The surface this nanobody covers on its target, a DUF6950 family protein from Pantoea, is made up of one side of a helix, a short loop and neighbouring strands. It combines a hydrophobic patch of leucine, proline and phenylalanine with several acidic side chains.

Target sequence: MHQFTAELSNLINRYSFKEHIIGQNDCNIFLTEYIDLLNGTDYKSKVINQYSTIPEGLRKTKKLTGFKDILDACEKYFVPSDVIQDGSVIISKRTLKNKDFYSASIVFGNQALIEEQNIYKPKNVSEIEYEFIFNRS

Starting nanobody (VHH): DVQLQASGGGSVQAGGSLRLSCVASQNLSDIFLLGWYRQVPGSQRERVALIGYTNANYAGSVEGRFTISRDNAKNSIYLQMNNLKPEDSAVYYCRAKDRSEYWGQGTQVTVSS

Here is the predicted structure of the unmutated complex.
């Protein structure tokens, strides 16, 4: 019964070491793909290729999905937790031009993909600064 | 910095109810994650309940008996505890979390048989 683990691993592998391109495979797109995998939804198809900057992405994602932000989506599909495990969504608050927004990373094997120099690279969760943890219910 | 002041603890017989309150020094509407934790001497602090914008999550041992809520207008976090059991006896701490975490000083709950 390791279907979840295999599907999660496959998802992460599709992003690993890929160039990070806003609107095509950024953390917002990655999270929508994960939600779709778990729930049979189609959020990724609604938002992919609809924006090319972070501010545009925030506006378009809200319009196209109804979620206020990544925390709203996480609250609907996951539960807040103090425990990191495979499949955890960890959330970091970021600021761009005086506007706060959240980025999401998905944990597997005590690691999560983080964009560095426009490339997704695995990092140990202990090296990642995050504020919130969400787990599957 | 957010300062939290917990109250509402006390002694009660099993089957009874208590309502804990936690008042924050500043506006809670800017803080996503609020919660209650509890600790018995010699053990680590354990999660009782968490609440984000609206959704709550509970430890399995209290689900169905405890209800967490937040009132952002009153800068307050509440824990309604019903059908209390002796194993619920602990010091209860409220927590507010954004980038930093803030703890109340705790309030003792004692449930007798």
């Amino acid at each position: 019964m390791h279907q979840f683990t295999a599907e999660l691993s496959n998802l992460i592998n599709r992003y690993s070491f890929k160039e990070h391109i806003i609107g095509q495979n950024d953390c917002n797109i990655f999270l929508t793909e994960y939600i779709d995998l778990l729930n049979g939804t189609d959020y990724k198809s609604k938002v992919i290729n609809q924006y090319s900057t972070i501010p545009e992405g925030l506006r378009k994602t809200k319009k196209l999905t109804g979620f206020k932000d990544i925390l709203d989506a996480c609250e609907k599909y996951f539960v807040p937790s103090d425990v990191i495990q495979d499949g955890s969504v960890i959330i970091s608050k970021r600021t761009l031009k005086n506007k706060d927004f959240y980025s999401a990373s998905i944990v597997f094997g005590n690691q999560a993909l983080i964009e560095e120099q426009n490339i997704y690279k695995p990092k140990n969760v202990s090296e990642i600064e995050y504020e919130f943890i969400f787990n599957r219910s | 910095d957010v300062q939290l002041q917990a109250s509402g603890g006390g002694s009660v017989q099993a089957g009874g109810s208590l309502r804990l309150s936690c008042v924050a020094s500043q506006n809670l509407s800017d803080i996503f994650l609020l919660g209650w934790y509890r600790q018995v001497p010699g053990s680590q602090r354990e999660r009782v309940a968490l609440i984000g914008y609206t959704n709550a999550n509970y430890a399995g041992s209290v689900e169905g008996r405890f209800t967490i809520s937040r009132d952002n207008a009153k800068n307050s976090i509440y824990l309604q505890m019903n059908n209390l059991k002796p194993e619920d006896s602990a010091v209860y701490y409220c927590r507010a979390k954004d980038r930093s975490e803030y703890w109340g000083q705790g309030t003792q709950v004692t449930v007798s048989s």

All the structures and binding effects here come from computation, and none has been measured. Numbering runs sequentially along each chain rather than following an antibody scheme.

In the starting model, the binder's CDR1 lies against the hydrophobic patch, while CDR2 runs along target Glu75 in the helix and target Pro80 in the loop. Binder Tyr37 and Arg95 hold target Asp82, and CDR3 also reaches the strands around target Glu131. Each variant is made from, and compared with, the best design so far, called the parent.

## Variant 1: p.Phe32Gln

The takeaway for p.Phe32Gln is that predicted binding deteriorates sharply. In the parent, this CDR1 phenylalanine rests against target Leu71, Phe132 and Phe134, bridging helix and strand. With glutamine, the model cannot place the binder reliably. A flexible polar amide is probably a poor substitute for a flat ring on such a greasy surface.

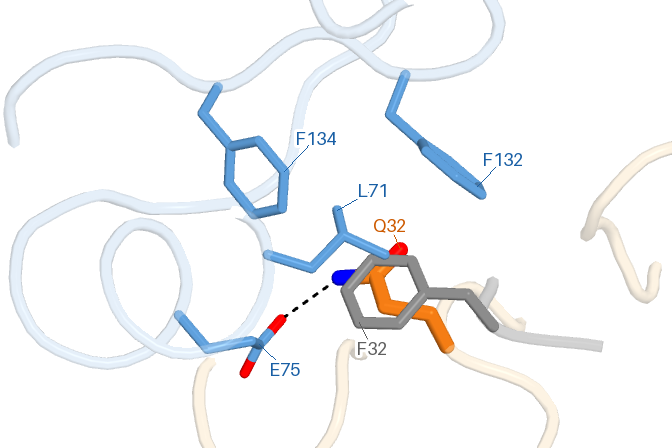
Close-up of p.Phe32Gln, with the old side chain in gray, the new one in orange, and target Leu71, Glu75, Phe132 and Phe134 in blue. Each close-up shows one of several predicted models, with close polar atoms joined by dashes; some don't hold up in repeat predictions, and the text doesn't count them.

## Variant 2: p.Leu33Arg and p.Gly52Asp

Per the model, binding after p.Leu33Arg and p.Gly52Asp moves far downward. The parent's Leu33, in CDR1, contacts target Pro80 and Phe132, and its Gly52, in CDR2, just grazes target Glu75. The variant has no dependable pose. Either mutation could be responsible, since one puts a charge on nonpolar surface and the other sets an acid beside an acid.

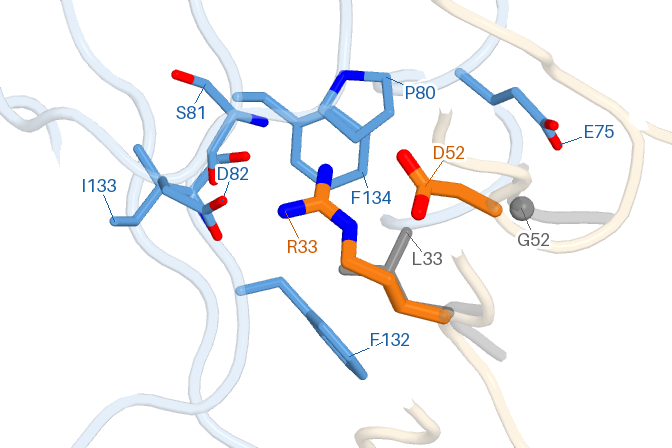
The p.Leu33Arg and p.Gly52Asp variant laid onto the parent's pose, near target Glu75, Pro80, Asp82 and Phe132.

## Variant 3: p.Phe32Thr and p.Arg99Ser

With p.Phe32Thr and p.Arg99Ser, predicted engagement of the target wanes steeply, and no convincing complex emerges. Threonine is too short to cover what binder Phe32 covers. In CDR3, Arg99 forms salt bridges with target Glu129 and Glu131 and a hydrogen bond to the backbone of target Lys93, and serine has neither its charge nor its reach. The two effects cannot be separated here.

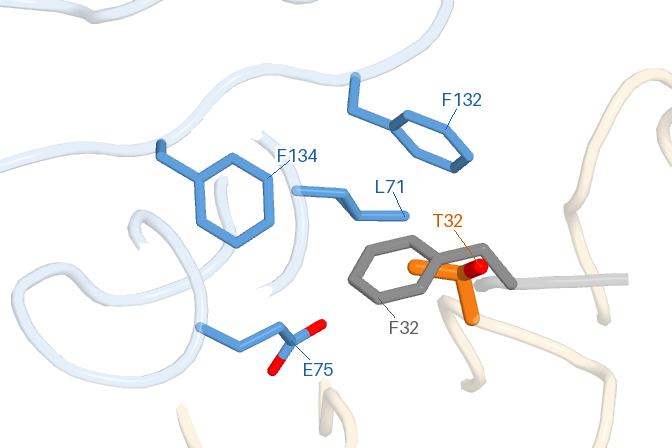
The p.Phe32Thr site with target Leu71, Glu75, Phe132 and Phe134.

## Variant 4: p.Leu33Arg

For p.Leu33Arg alone, the upshot is that computed binding deteriorates severely. The leucine's fit against target Pro80 and Phe132 gives way to an uncertain pose, plausibly because burying a charged group there is costly. This mutation is enough to account for variant 2, which leaves the effect of p.Gly52Asp unknown.

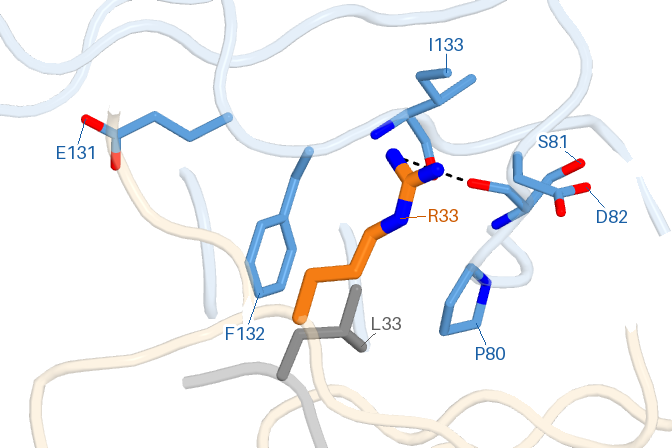
The p.Leu33Arg site with target Pro80, Asp82, Glu131 and Phe132.

## Variant 5: p.Leu33Ile

Modelled binding after p.Leu33Ile falls far below the parent's. Isoleucine matches leucine in size and hydrophobicity, yet the binder can no longer be placed with confidence. Its branch sits closer to the backbone, so the contact with target Pro80 and Phe132 seems to depend on shape as well as greasiness.

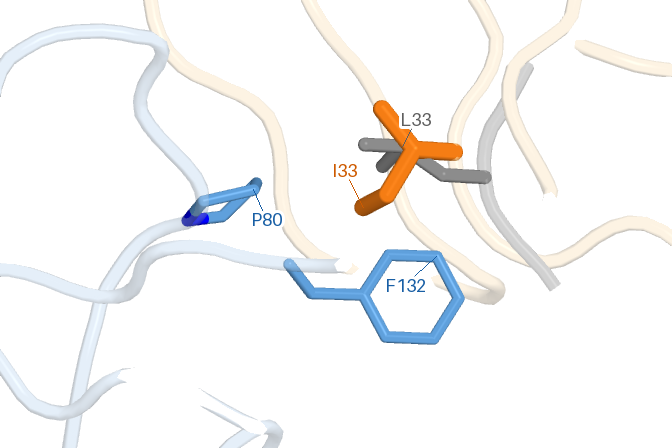
The p.Leu33Ile site beside target Pro80 and Phe132.

## Variant 6: p.Leu33Phe

Engagement by the p.Leu33Phe variant is predicted to weaken greatly. An aromatic ring might seem a natural partner for target Pro80 and Phe132, but the model finds no trustworthy arrangement. The ring may be too bulky or rigid for the space that leucine fills.

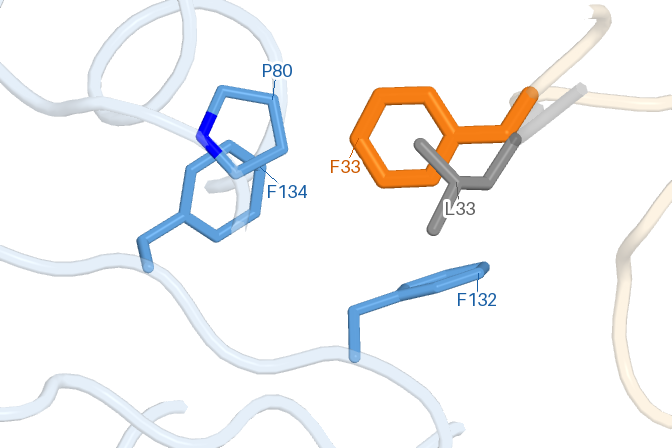
Close-up of p.Leu33Phe with target Pro80, Phe132 and Phe134.

## Variant 7: p.Gly52Leu

The result for p.Gly52Leu is a large loss of predicted binding. Glycine only brushes target Glu75, and adding leucine leaves the pose unresolved. A bulky nonpolar side chain could crowd this spot while offering the target's carboxylate no hydrogen bond.

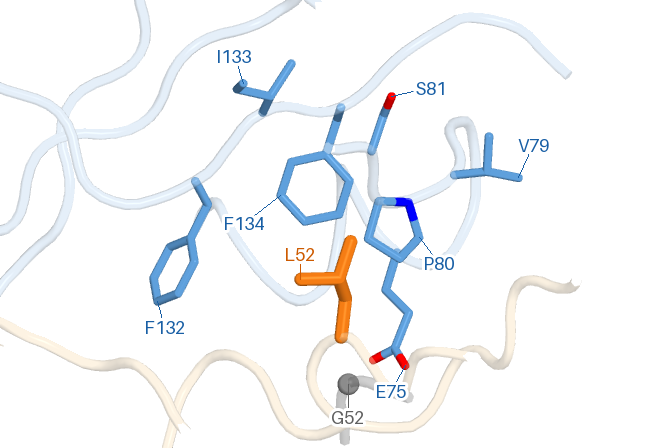
The p.Gly52Leu variant laid onto the parent's pose, near target Glu75, Val79, Pro80 and Phe134.

## Variant 8: p.Asn55Tyr

According to the model, p.Asn55Tyr moves binding downward. The parent's Asn55, in CDR2, lies against target Glu75 and shares hydrogen bonds with it that involve both residues' backbones. Tyrosine gives no reliable pose, perhaps because its ring cannot fit that close polar arrangement. The starting design remains the parent.

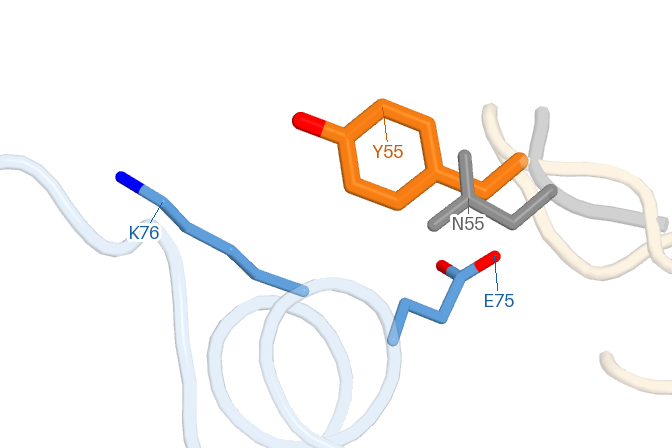
The p.Asn55Tyr site with target Glu75 and Lys76.

## Variant 9: p.Gly52Thr

Predicted engagement by the p.Gly52Thr variant intensifies greatly. Where glycine hardly reaches the target, threonine hydrogen-bonds to target Glu75 and nestles against target Pro80. Its compact pairing of a hydroxyl and a methyl appears to suit a site that is part polar and part nonpolar, as leucine does not.

The surrounding interface adjusts too. Binder Arg47, in the framework, gains a salt bridge with target Asp82, and binder Thr54 settles against target Glu75. Meanwhile, binder Leu33 loses contact with target Pro80, and the backbones of binder Tyr53 and Asn55 give up hydrogen bonds to target Glu75. This variant becomes the parent.

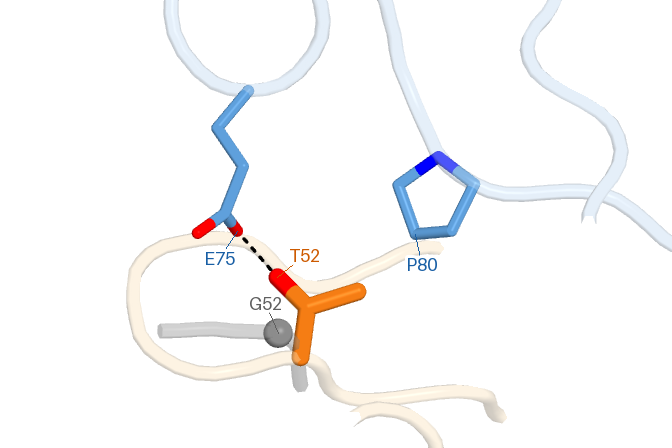
Close-up of p.Gly52Thr with target Glu75 and Pro80.

## Variant 10: p.Lys97Asp

The takeaway for p.Lys97Asp is that expected binding deteriorates badly. In the current parent, this CDR3 lysine lies along target Glu131, whereas aspartate scarcely reaches target Glu131 or Phe132. Binder Arg99 also loses its hydrogen bond to the backbone of target Lys93. Both the shorter side chain and repulsion between acids are likely contributors, and the lysine stays.

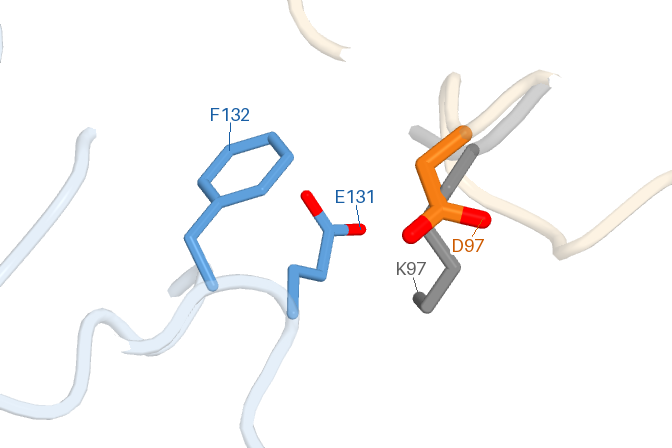
The p.Lys97Asp site beside target Glu131 and Phe132.

## Variant 11: p.Thr54Asn and p.Asn55Ser

Per the model, p.Thr54Asn and p.Asn55Ser together move binding upward. Binder Asn54 keeps the same kinds of hydrogen bonding and packing that threonine has with target Glu75. At binder position 55, the parent's asparagine bonds to the backbone of target Glu75 and Phe78 and touches target Pro80, while serine simply rests against Glu75.

Nearby, binder Thr52 gains packing against target Glu75 and binder Tyr53 recovers its backbone hydrogen bond to it, although binder Lys97 stops packing against target Glu131. The pair may let CDR2 close more snugly around Glu75. Both mutations are carried forward.

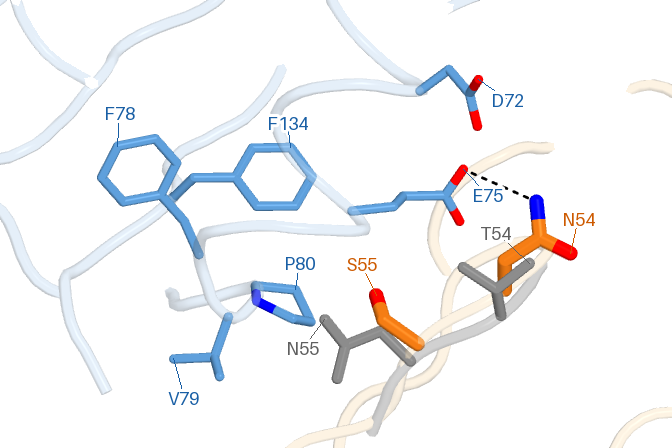
Close-up of p.Thr54Asn and p.Asn55Ser with target Asp72, Glu75, Phe78 and Pro80.

## Variant 12: p.Ser55Asn

With the reversion p.Ser55Asn, computed engagement wanes. Asparagine again touches target Pro80 and bonds to the backbone of target Glu75, and binder Asp98 gains a salt bridge with target Lys93. However, binder Thr52 and Tyr53 lose the Glu75 contacts they have just gained. With Asn54 in place, then, serine is favored and stays, possibly because a smaller residue lets its neighbours fit better.

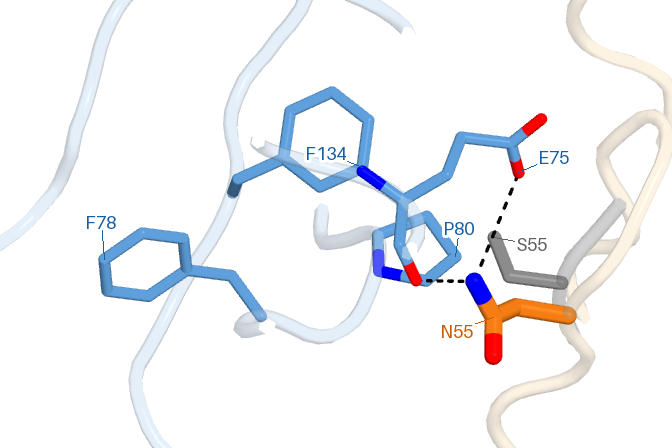
The p.Ser55Asn site with target Glu75, Phe78, Pro80 and Phe134.

## Variant 13: p.Ala56Trp

For p.Ala56Trp, the upshot is that predicted binding improves. This CDR2 alanine only skims target Pro80, and tryptophan, for all its size, only skims target Val79 and Pro80. The contacts do not explain the gain. The variant becomes the new parent.

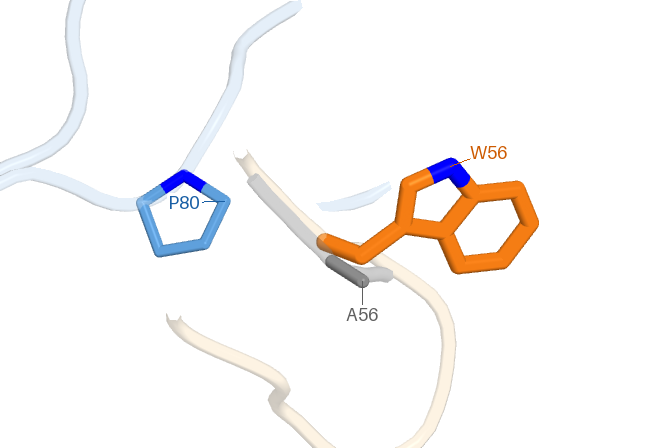
Close-up of p.Ala56Trp with target Pro80.

## Variant 14: p.Phe32Ser

Modelled binding after p.Phe32Ser drops steeply. The parent's ring contacts target Leu71, Glu75, Phe132 and Phe134, and with serine the model settles on no clear pose. As with glutamine, the likely cause is lost hydrophobic cover, which the remodelled CDR2 apparently cannot make up for.

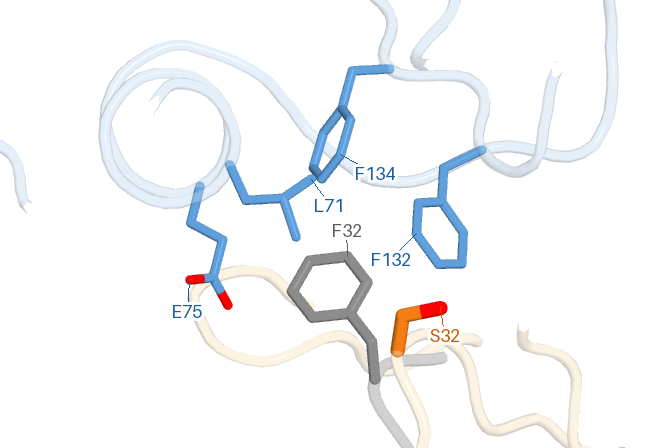
The p.Phe32Ser variant laid onto the parent's pose, with target Leu71, Glu75, Phe132 and Phe134.

## Variant 15: p.Leu50Ala and p.Asp98Ile

Engagement by the variant carrying p.Leu50Ala and p.Asp98Ile is predicted to fade sharply, and its placement is uncertain. The parent's Leu50, in CDR2, leans on target Pro80 and Ser81, a contact that alanine would probably lose. Its Asp98, in CDR3, makes only glancing contact with target Glu131 and Phe132, but isoleucine could alter the loop's shape. Neither mutation is tested alone, and neither is kept.

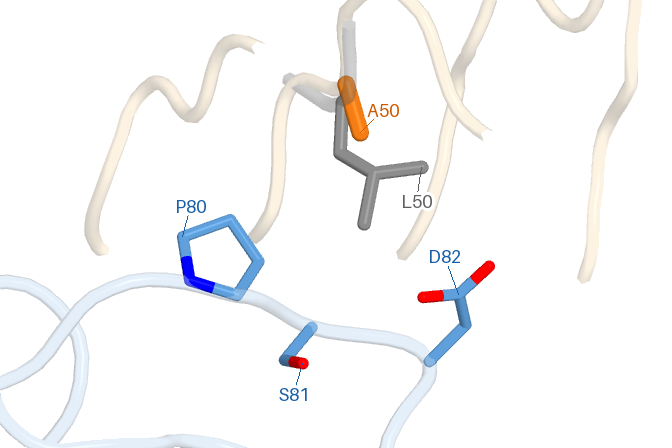
The p.Leu50Ala site, with the variant laid onto the parent's pose, beside target Pro80, Ser81 and Asp82.

## The final design and the target's preferences

The best design is variant 13, which carries p.Gly52Thr, p.Thr54Asn, p.Asn55Ser and p.Ala56Trp, all in CDR2. It is predicted to bind far better than the start, and its interface is modelled with confidence.

Final sequence: DVQLQASGGGSVQAGGSLRLSCVASQNLSDIFLLGWYRQVPGSQRERVALITYNSWNYAGSVEGRFTISRDNAKNSIYLQMNNLKPEDSAVYYCRAKDRSEYWGQGTQVTVSS

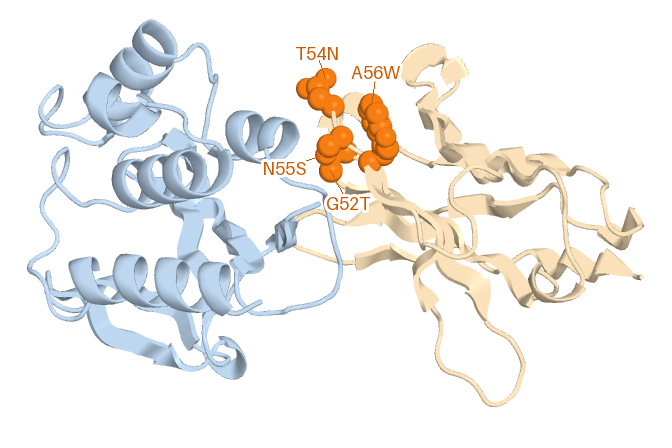
The whole final complex, with the target in pale blue, the binder in pale orange and side chains that differ from the start as orange spheres.

The predictions favor a binder that meets the target's hydrophobic patch with closely fitting side chains: an aromatic Phe32 across target Leu71, Phe132 and Phe134, and Leu33 against target Phe132. Around target Glu75, they favor compact polar residues in CDR2, most clearly Thr52, along with Ser55 next to Asn54. Binder Trp56 is also preferred, for reasons that remain unclear.

In the final model, binder Leu50 and Asn57 cover the loop around target Pro80, binder Tyr37 and Arg47 hold target Asp82, and the long basic side chains of binder Lys97 and Arg99 sit by target Glu131. Of these positions, only 97 is tested on its own.

The predictions argue against polar replacements at binder position 32, a change of shape or charge at 33, bulky residues such as leucine at 52 or tyrosine at 55, and an acid at 97.